Q: The target is PBS lyase, from bacteria.

Target sequence: MRYQQSAPMSRSEAETSLQSGDVESICETMVSLAFHDPDLEWVQEQCLMLSSHSDPRVRSVAATCLGHLARIHGNLDLTRVLPCLKALLLDSLTAGYAETALSDIRIFVHPLD

Starting minibinder: MSRERLKELARYGLELLLNNDLDEAIRKLEAEMKGEDAEDVEFIVRYIRKYGKLYSRFHFYYQLRPYQ

Predicted structure:
Amino acid sequence: MRYQQSAPMSRSEAETSLQSGDVESICETMVSLAFHDPDLEWVQEQCLMLSSHSDPRVRSVAATCLGHLARIHGNLDLTRVLPCLKALLLDSLTAGYAETALSDIRIFVHPLD
Amino acid sequence: MSRERLKELARYGLELLLNNDLDEAIRKLEAEMKGEDAEDVEFIVRYIRKYGKLYSRFHFYYQLRPYQ
Repeated sequence: MRYQQSAPMSRSEAETSLQSGDVESICETMVSLAFHDPDLEWVQEQCLMLSSHSDPRVRSVAATCLGHLARIHGNLDLTRVLPCLKALLLDSLTAGYAETALSDIRIFVHPLD
Repeated sequence: MSRERLKELARYGLELLLNNDLDEAIRKLEAEMKGEDAEDVEFIVRYIRKYGKLYSRFHFYYQLRPYQ
């Protein structure tokens, strides 16, 4: 079985979904934005806000999407992103996703030590 | 290994995961890296294994959905 890419979404559709309270809808939207929306600053902000969401699935997708932004754009606001990912490393439900995002940053943005 | 080669191999490994089971993706990736520095090979293989473990090709609902 093979995977398929997330489909693009309009900014208006995305904003509605992110306010919906539906975890699956929020997660699908974040992935779509990370792959397709060209506004790095705005998408990164959405990831940072969602990284403290009450549901660990949303927090994990936020971390994953920060990794996608690193790979796609080759840049991130590391001053804001690194503390976020380090906090997610402390939670066993999100740590693996945060580690993978840190590896993306190490490869595509900046060696981390 | 240059950073550009590192990025290229990482992207290649992720593409392999879209079409192959994890073990097969790793085998193909290692063949592409034949002759590369062992530490660089280990880093890239571990990176792809992390992705493969966290994003099973059967259960990636967020960005890597199975084909229908």

A: All structures and binding changes discussed here are computed predictions, not laboratory measurements.

Q: The first candidate makes two replacements in the binder's third helix, K50S and S56N. K50 hydrogen-bonds to target S103, while S56 has no lasting contact. How does it fare against the starting design?

A: It is predicted to fare better, so it becomes the template, the design that later candidates build on. The binder shifts, S50 hydrogen-bonds to target T100, and binder F43 settles against target S103. N56 still has no steady partner. A shorter side chain at 50 may let the helix seat more comfortably, though neither replacement is tested alone.

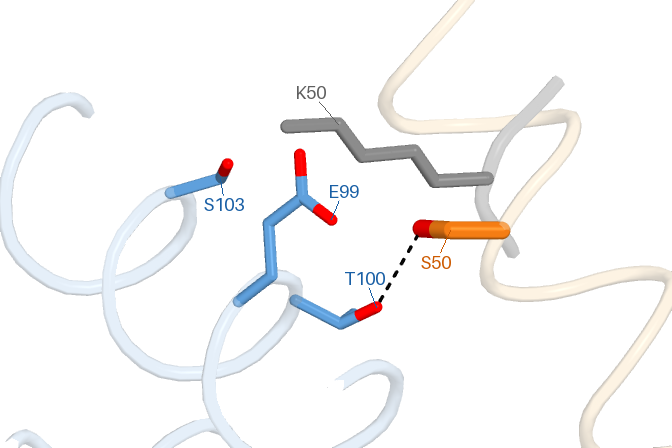
K50S near target E99, T100 and S103, with the old side chain gray, the new one orange and target residues blue. In every panel, a dashed line is a polar contact in that particular model; the description keeps to bonds found in a majority of the models.

Q: Next come Y47N and F60Y, in the same helix. Y47 lies against target S103, D104 and I107 and hydrogen-bonds to D104, while F60 grazes target V31. Does binding improve over the template?

A: No, predicted binding declines sharply. N47 hydrogen-bonds to target S103 and D104 and still touches I107. Binder Y60 and Y61 meet target R57, but F43 leaves target S103. The new hydrogen bonds may be poor compensation for a lost aromatic ring, although F60Y could also contribute.

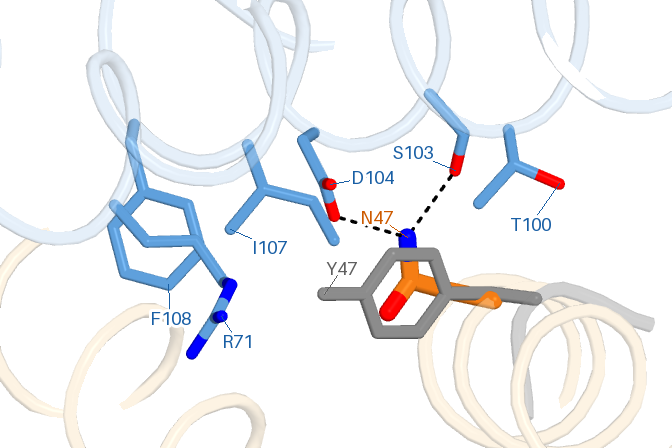
Y47N among target S103, D104 and I107.

Q: Y61K replaces a third-helix tyrosine that only skims target Q4, V31 and F35. Does this candidate hold on as well as before?

A: Yes, about as well in the prediction, and the template stays. The pose shifts and K61 brushes target E24. Binder H59 now meets target V61, and binder Y62 meets target E24 and C27. The tyrosine probably has little contact to lose in this template.

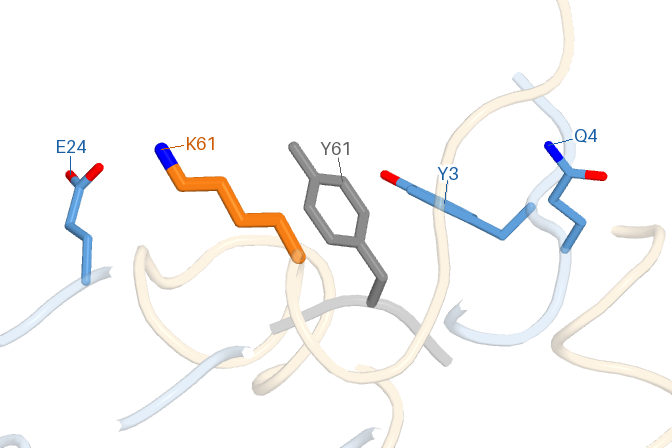
Y61K with target Y3, Q4 and E24.

Q: In the binder's first helix, A10 rests on target I107 and F108, and L14 on target R71. Does a candidate with A10L and L14Q gain or lose affinity?

A: It is expected to lose a great deal. No reliable bound arrangement emerges, so there are no new contacts to interpret. Leucine may crowd a space that fits alanine, or glutamine may weaken the packing along target R71, but the two effects cannot be separated.

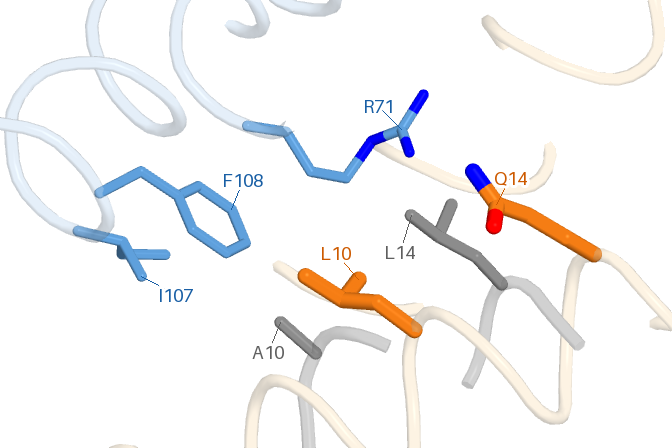
A10L and L14Q beside target R71, I107 and F108.

Q: Back in the third helix, Y51 sits against target H68, T100 and D104, with a hydrogen bond to D104. What happens to binding with Y51Q?

A: It likely goes down, according to the prediction. Q51 keeps the T100 contact and the bond to D104 but no longer reaches H68. Binder L14 and F43 also let go of target R71 and S103, respectively. A neutral hydrogen bond alone seems too little to make up for the ring's packing.

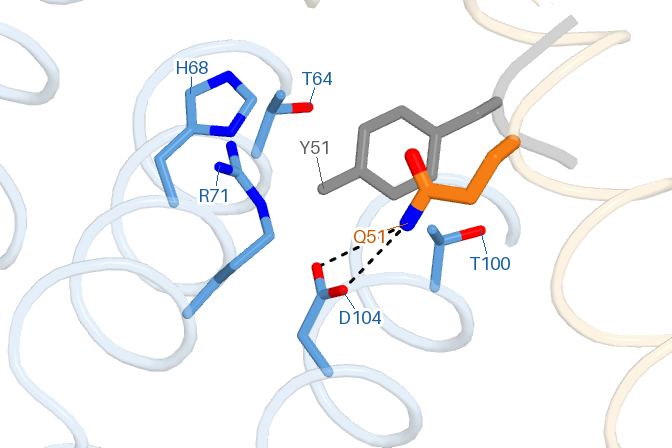
Y51Q with target H68, R71, T100 and D104.

Q: Now Y47N is paired with Q63H. Y47 covers target S103, D104 and I107, and Q63, in the binder's tail, touches target F35. Is binding stronger or weaker?

A: Much weaker, as modelled. N47 hydrogen-bonds to target R71, S103 and D104 and touches I107, while H63 finds no stable partner and binder F43 loses target S103. Both candidates containing Y47N fall far behind, which points toward the missing tyrosine without isolating it.

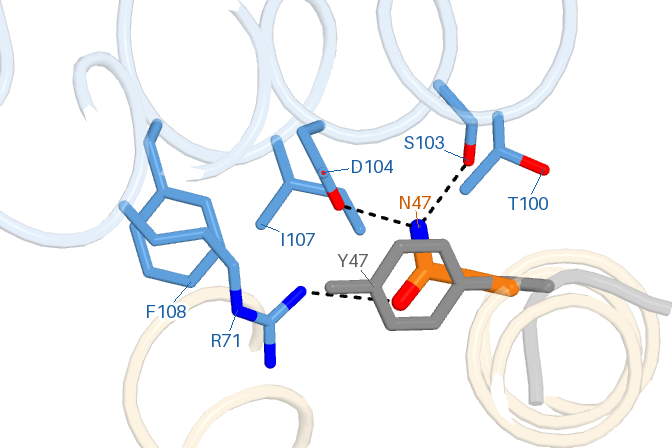
Y47N with target R71, S103, D104 and I107.

Q: L54, in the third helix, leans on target Y97, and R65, in the tail, hardly reaches target Q5. How does a candidate with L54S and R65P compare with the template?

A: It is predicted to fare about equally, and neither replacement is kept. S54 makes only faint contact with target Y97, while P65 rests on target M1. Binder H59 gains packing with target S60 and V61 and a hydrogen bond to T64. These additions may offset what the small serine gives up.

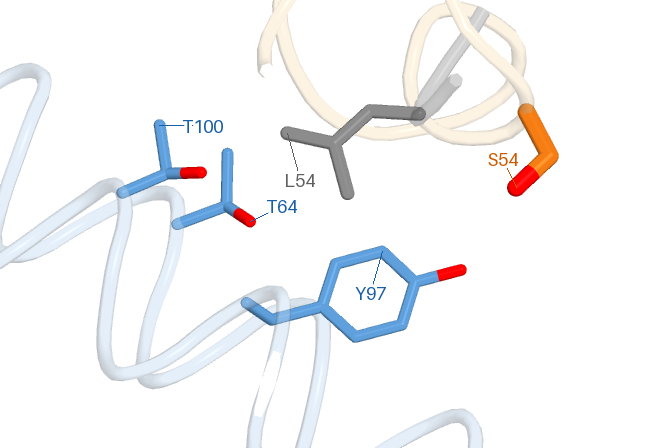
L54S near target T64, Y97 and T100.

Q: R3M and R11H both fall in the first helix. R3 hydrogen-bonds to the backbone of target R106 and I107 and touches P111, while R11 lies along target F108. Is binding improved?

A: No, computed binding declines. M3 contacts target I107, and H11 contacts target R71 and F108. Methionine's side chain cannot donate hydrogen bonds to backbone carbonyls as arginine's can, which is a plausible cause, though R11H may share the responsibility.

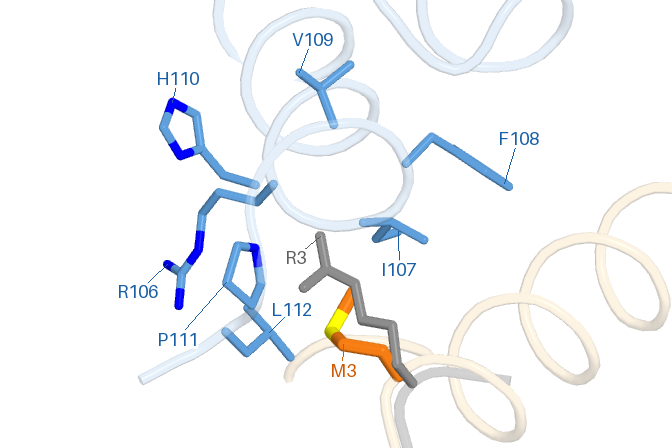
R3M beside target R106, I107 and P111.

Q: Y62, at the end of the third helix, has just a glancing contact with target Q4. Does Y62P hold onto the target as well as the template does?

A: Yes, about as well by prediction, so the template is unchanged. The binder repositions, with P62 against target E28. Proline often disrupts helices, but it may be tolerated so near the end of one.

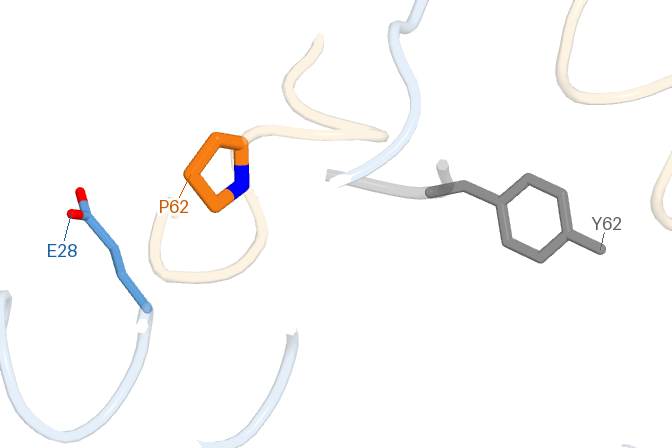
Y62P near target E28, with the old binder overlaid on the new pose.

Q: Binder R57, in the third helix, is scarcely in contact with target Y97. Does R57K gain or lose affinity?

A: Neither; predicted affinity is essentially unchanged, and arginine stays. K57 is just as loosely placed by target Y97, and binder F43 slips off target S103. Exchanging one long, positive side chain for another probably matters little at such a marginal contact.

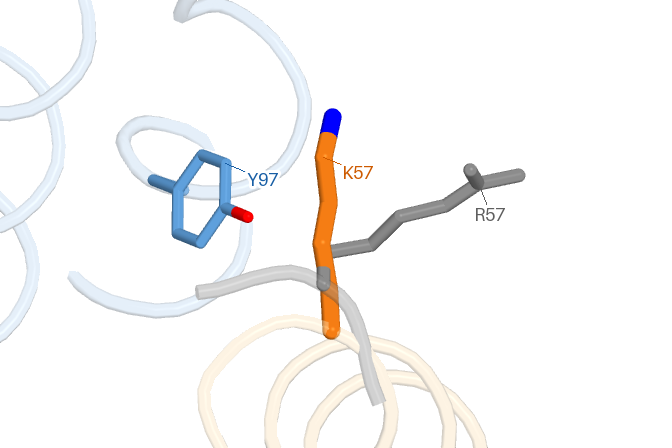
R57K next to target Y97.

Q: Its neighbour F58 presses against target Y97. What happens to binding with F58E?

A: It is expected to stay put, and the replacement is not carried forward. E58 still lies against target Y97 and adds a hydrogen bond to it. As the pose shifts, binder R46 forms a salt bridge with target E99, and binder Y62 reaches target T64. These gains may balance the loss of the ring.

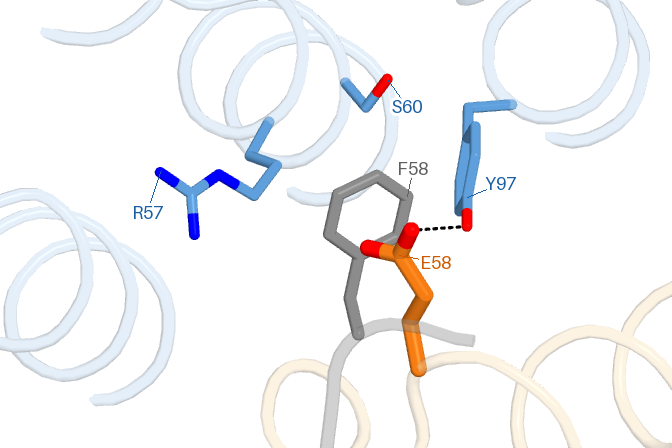
F58E with target R57, S60 and Y97.

Q: K7M and Y47R involve two helices. K7, in the first, touches target F108, and Y47 spans target S103, D104 and I107. Is this candidate stronger or weaker?

A: Far weaker in the prediction, with no trustworthy placement on the target, so contacts cannot explain the result. Arginine might suit the acidic target D104, but it may be a poor substitute for a ring against I107. The change at binder position 7 could be costly too.

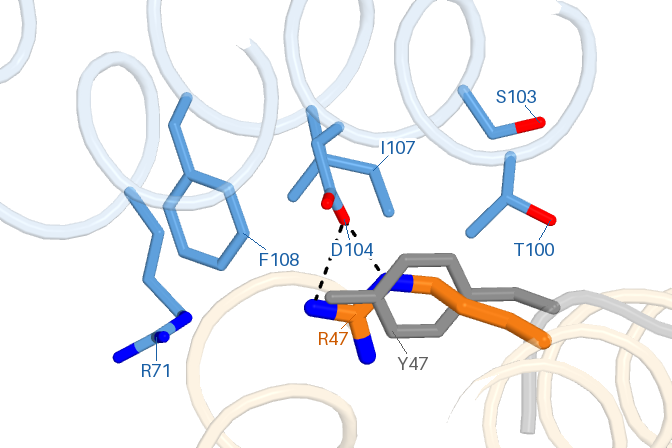
Y47R among target R71, D104 and I107.

Q: In the first helix, L6 contacts target I107 and L14 contacts target R71. How does the combination of L6Y and L14F fare?

A: It is predicted to fare much worse. Y6 meets target L112 instead of I107, while F14 stays on R71. Binder R46 pairs with target E99, but binder R3 loses its bond to the target's I107 backbone, R11 leaves target F108, and L64 leaves target Y3. One or both larger rings may push the helix out of place.

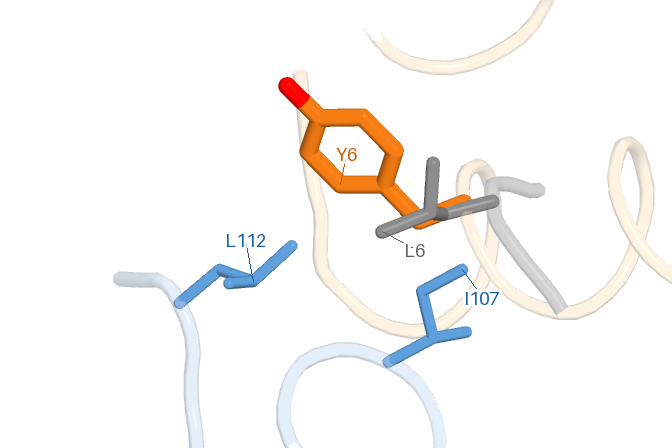
L6Y with target I107 and L112.

Q: K7L alone replaces the first-helix lysine that lies against target F108. Does this improve binding?

A: No, modelled binding drops steeply. L7 touches both target I107 and F108, and binder R46 bridges to target E99. However, binder L6 loses target I107, A10 loses target F108, and L14 loses target R71. The branched leucine seems to gain its own contact at its neighbours' expense, where the flexible lysine accommodates them.

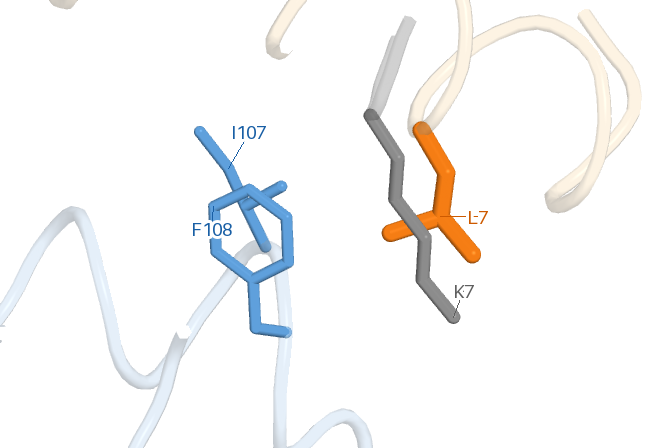
K7L beside target I107 and F108.

Q: Y51K replaces the tyrosine that contacts target H68 and T100 and hydrogen-bonds to D104. Does the binder still hold on as well?

A: Yes, it is expected to hold about as well, though the template keeps its tyrosine. K51 touches target T100 and forms a salt bridge with D104, while coming close to the like charge of target R71. Binder H59 and R65 pick up target Y3 and Q4, respectively. Charge pairing may compensate for the ring in a way that neutral glutamine cannot.

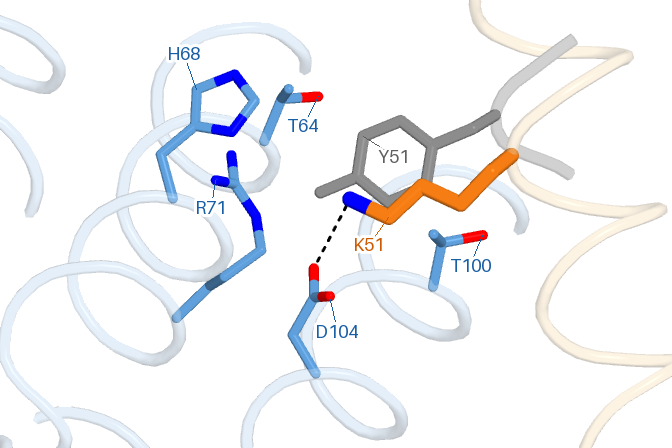
Y51K among target H68, R71, T100 and D104.

Q: I44W and Y47I lie a turn apart in the third helix. I44 just brushes target I107, while Y47 covers target S103 and I107 and bonds to D104. Is affinity gained or lost?

A: Predicted affinity falls a long way, and the binder has no dependable pose to inspect. Isoleucine cannot supply tyrosine's hydrogen bond, and tryptophan may be too bulky beside target I107. Either could account for the loss.

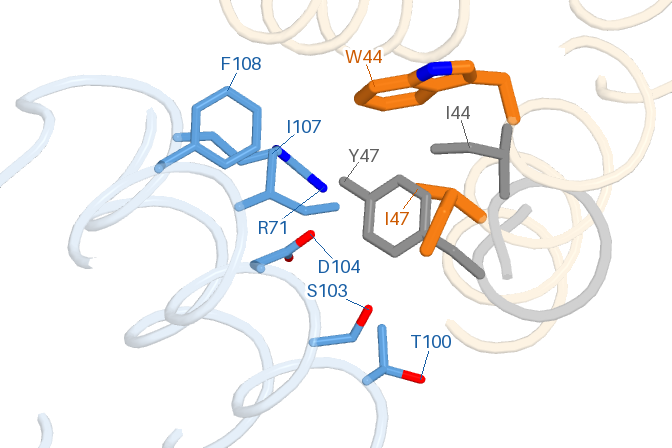
Y47I and I44W near target S103, D104, I107 and F108.

Q: L54I changes the third-helix leucine that rests on target Y97 into its isomer. What happens to binding?

A: It is predicted to go up by a large margin, and this candidate becomes the template. I54 contacts target T64 and T100 as well as Y97. Elsewhere, binder K7 reaches target I107, R46 forms a salt bridge with target E99, and Y61 meets target E24. Isoleucine branches closer to the backbone, which may let it fill a hollow that leucine fits loosely. That would also help explain why the candidate with serine here is no worse than the one with leucine.

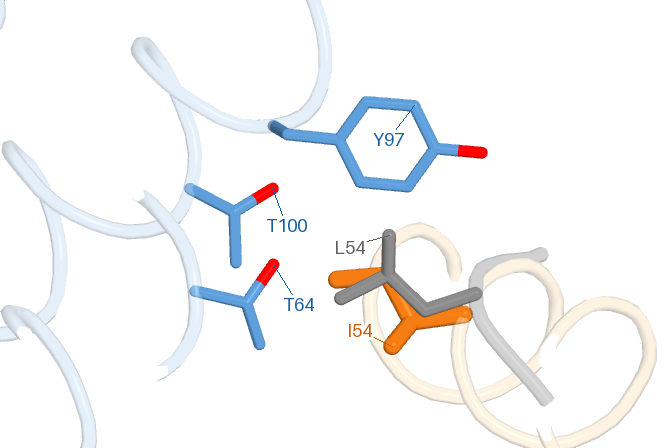
L54I with target T64, Y97 and T100.

Q: Which design is best overall?

A: The one carrying K50S, S56N and L54I. Its interface is confidently modelled, and its predicted binding is far better than the starting design's.

Final sequence: MSRERLKELARYGLELLLNNDLDEAIRKLEAEMKGEDAEDVEFIVRYIRSYGKIYNRFHFYYQLRPYQ

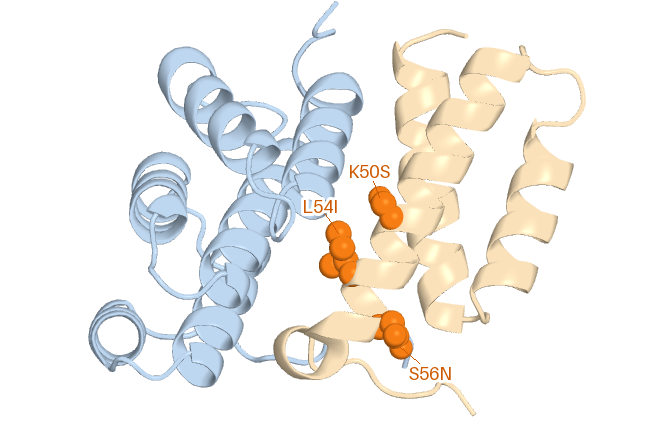
The whole final complex, with the target pale blue, the binder pale orange and the side chains changed by K50S, L54I and S56N as orange spheres.

Q: What does this target want from a binder?

A: The predictions favor a close fit by two helices. In the binder's first helix, they favor arginine at 3 for bonding to the target's R106 and I107 backbone, with L6, a flexible K7 and a small A10 around target I107 and F108, and L14 against target R71. Avoid leucine at 7. Added bulk at 6, 10 or 14 also looks risky, though that evidence comes from paired replacements.

In the third helix, they favor tyrosine at 47, which both covers target I107 and bonds to D104. Every candidate without it is predicted to be far worse, although each carries a second replacement. Position 51 accepts tyrosine or lysine opposite target D104, but glutamine is disfavored. Serine at 50, bonded to target T100, is favored together with N56. The clearest predicted gain comes from isoleucine at 54, between target T64, Y97 and T100.

Binder positions 57, 58, 61 and 62 tolerate the replacements tried before L54I, but all contact the target in the final design, so they may be less forgiving there. Overall, the predictions favor side chains whose shape fits the site, and disfavor adding a hydrogen bond or hydrophobic contact at the cost of the surrounding packing.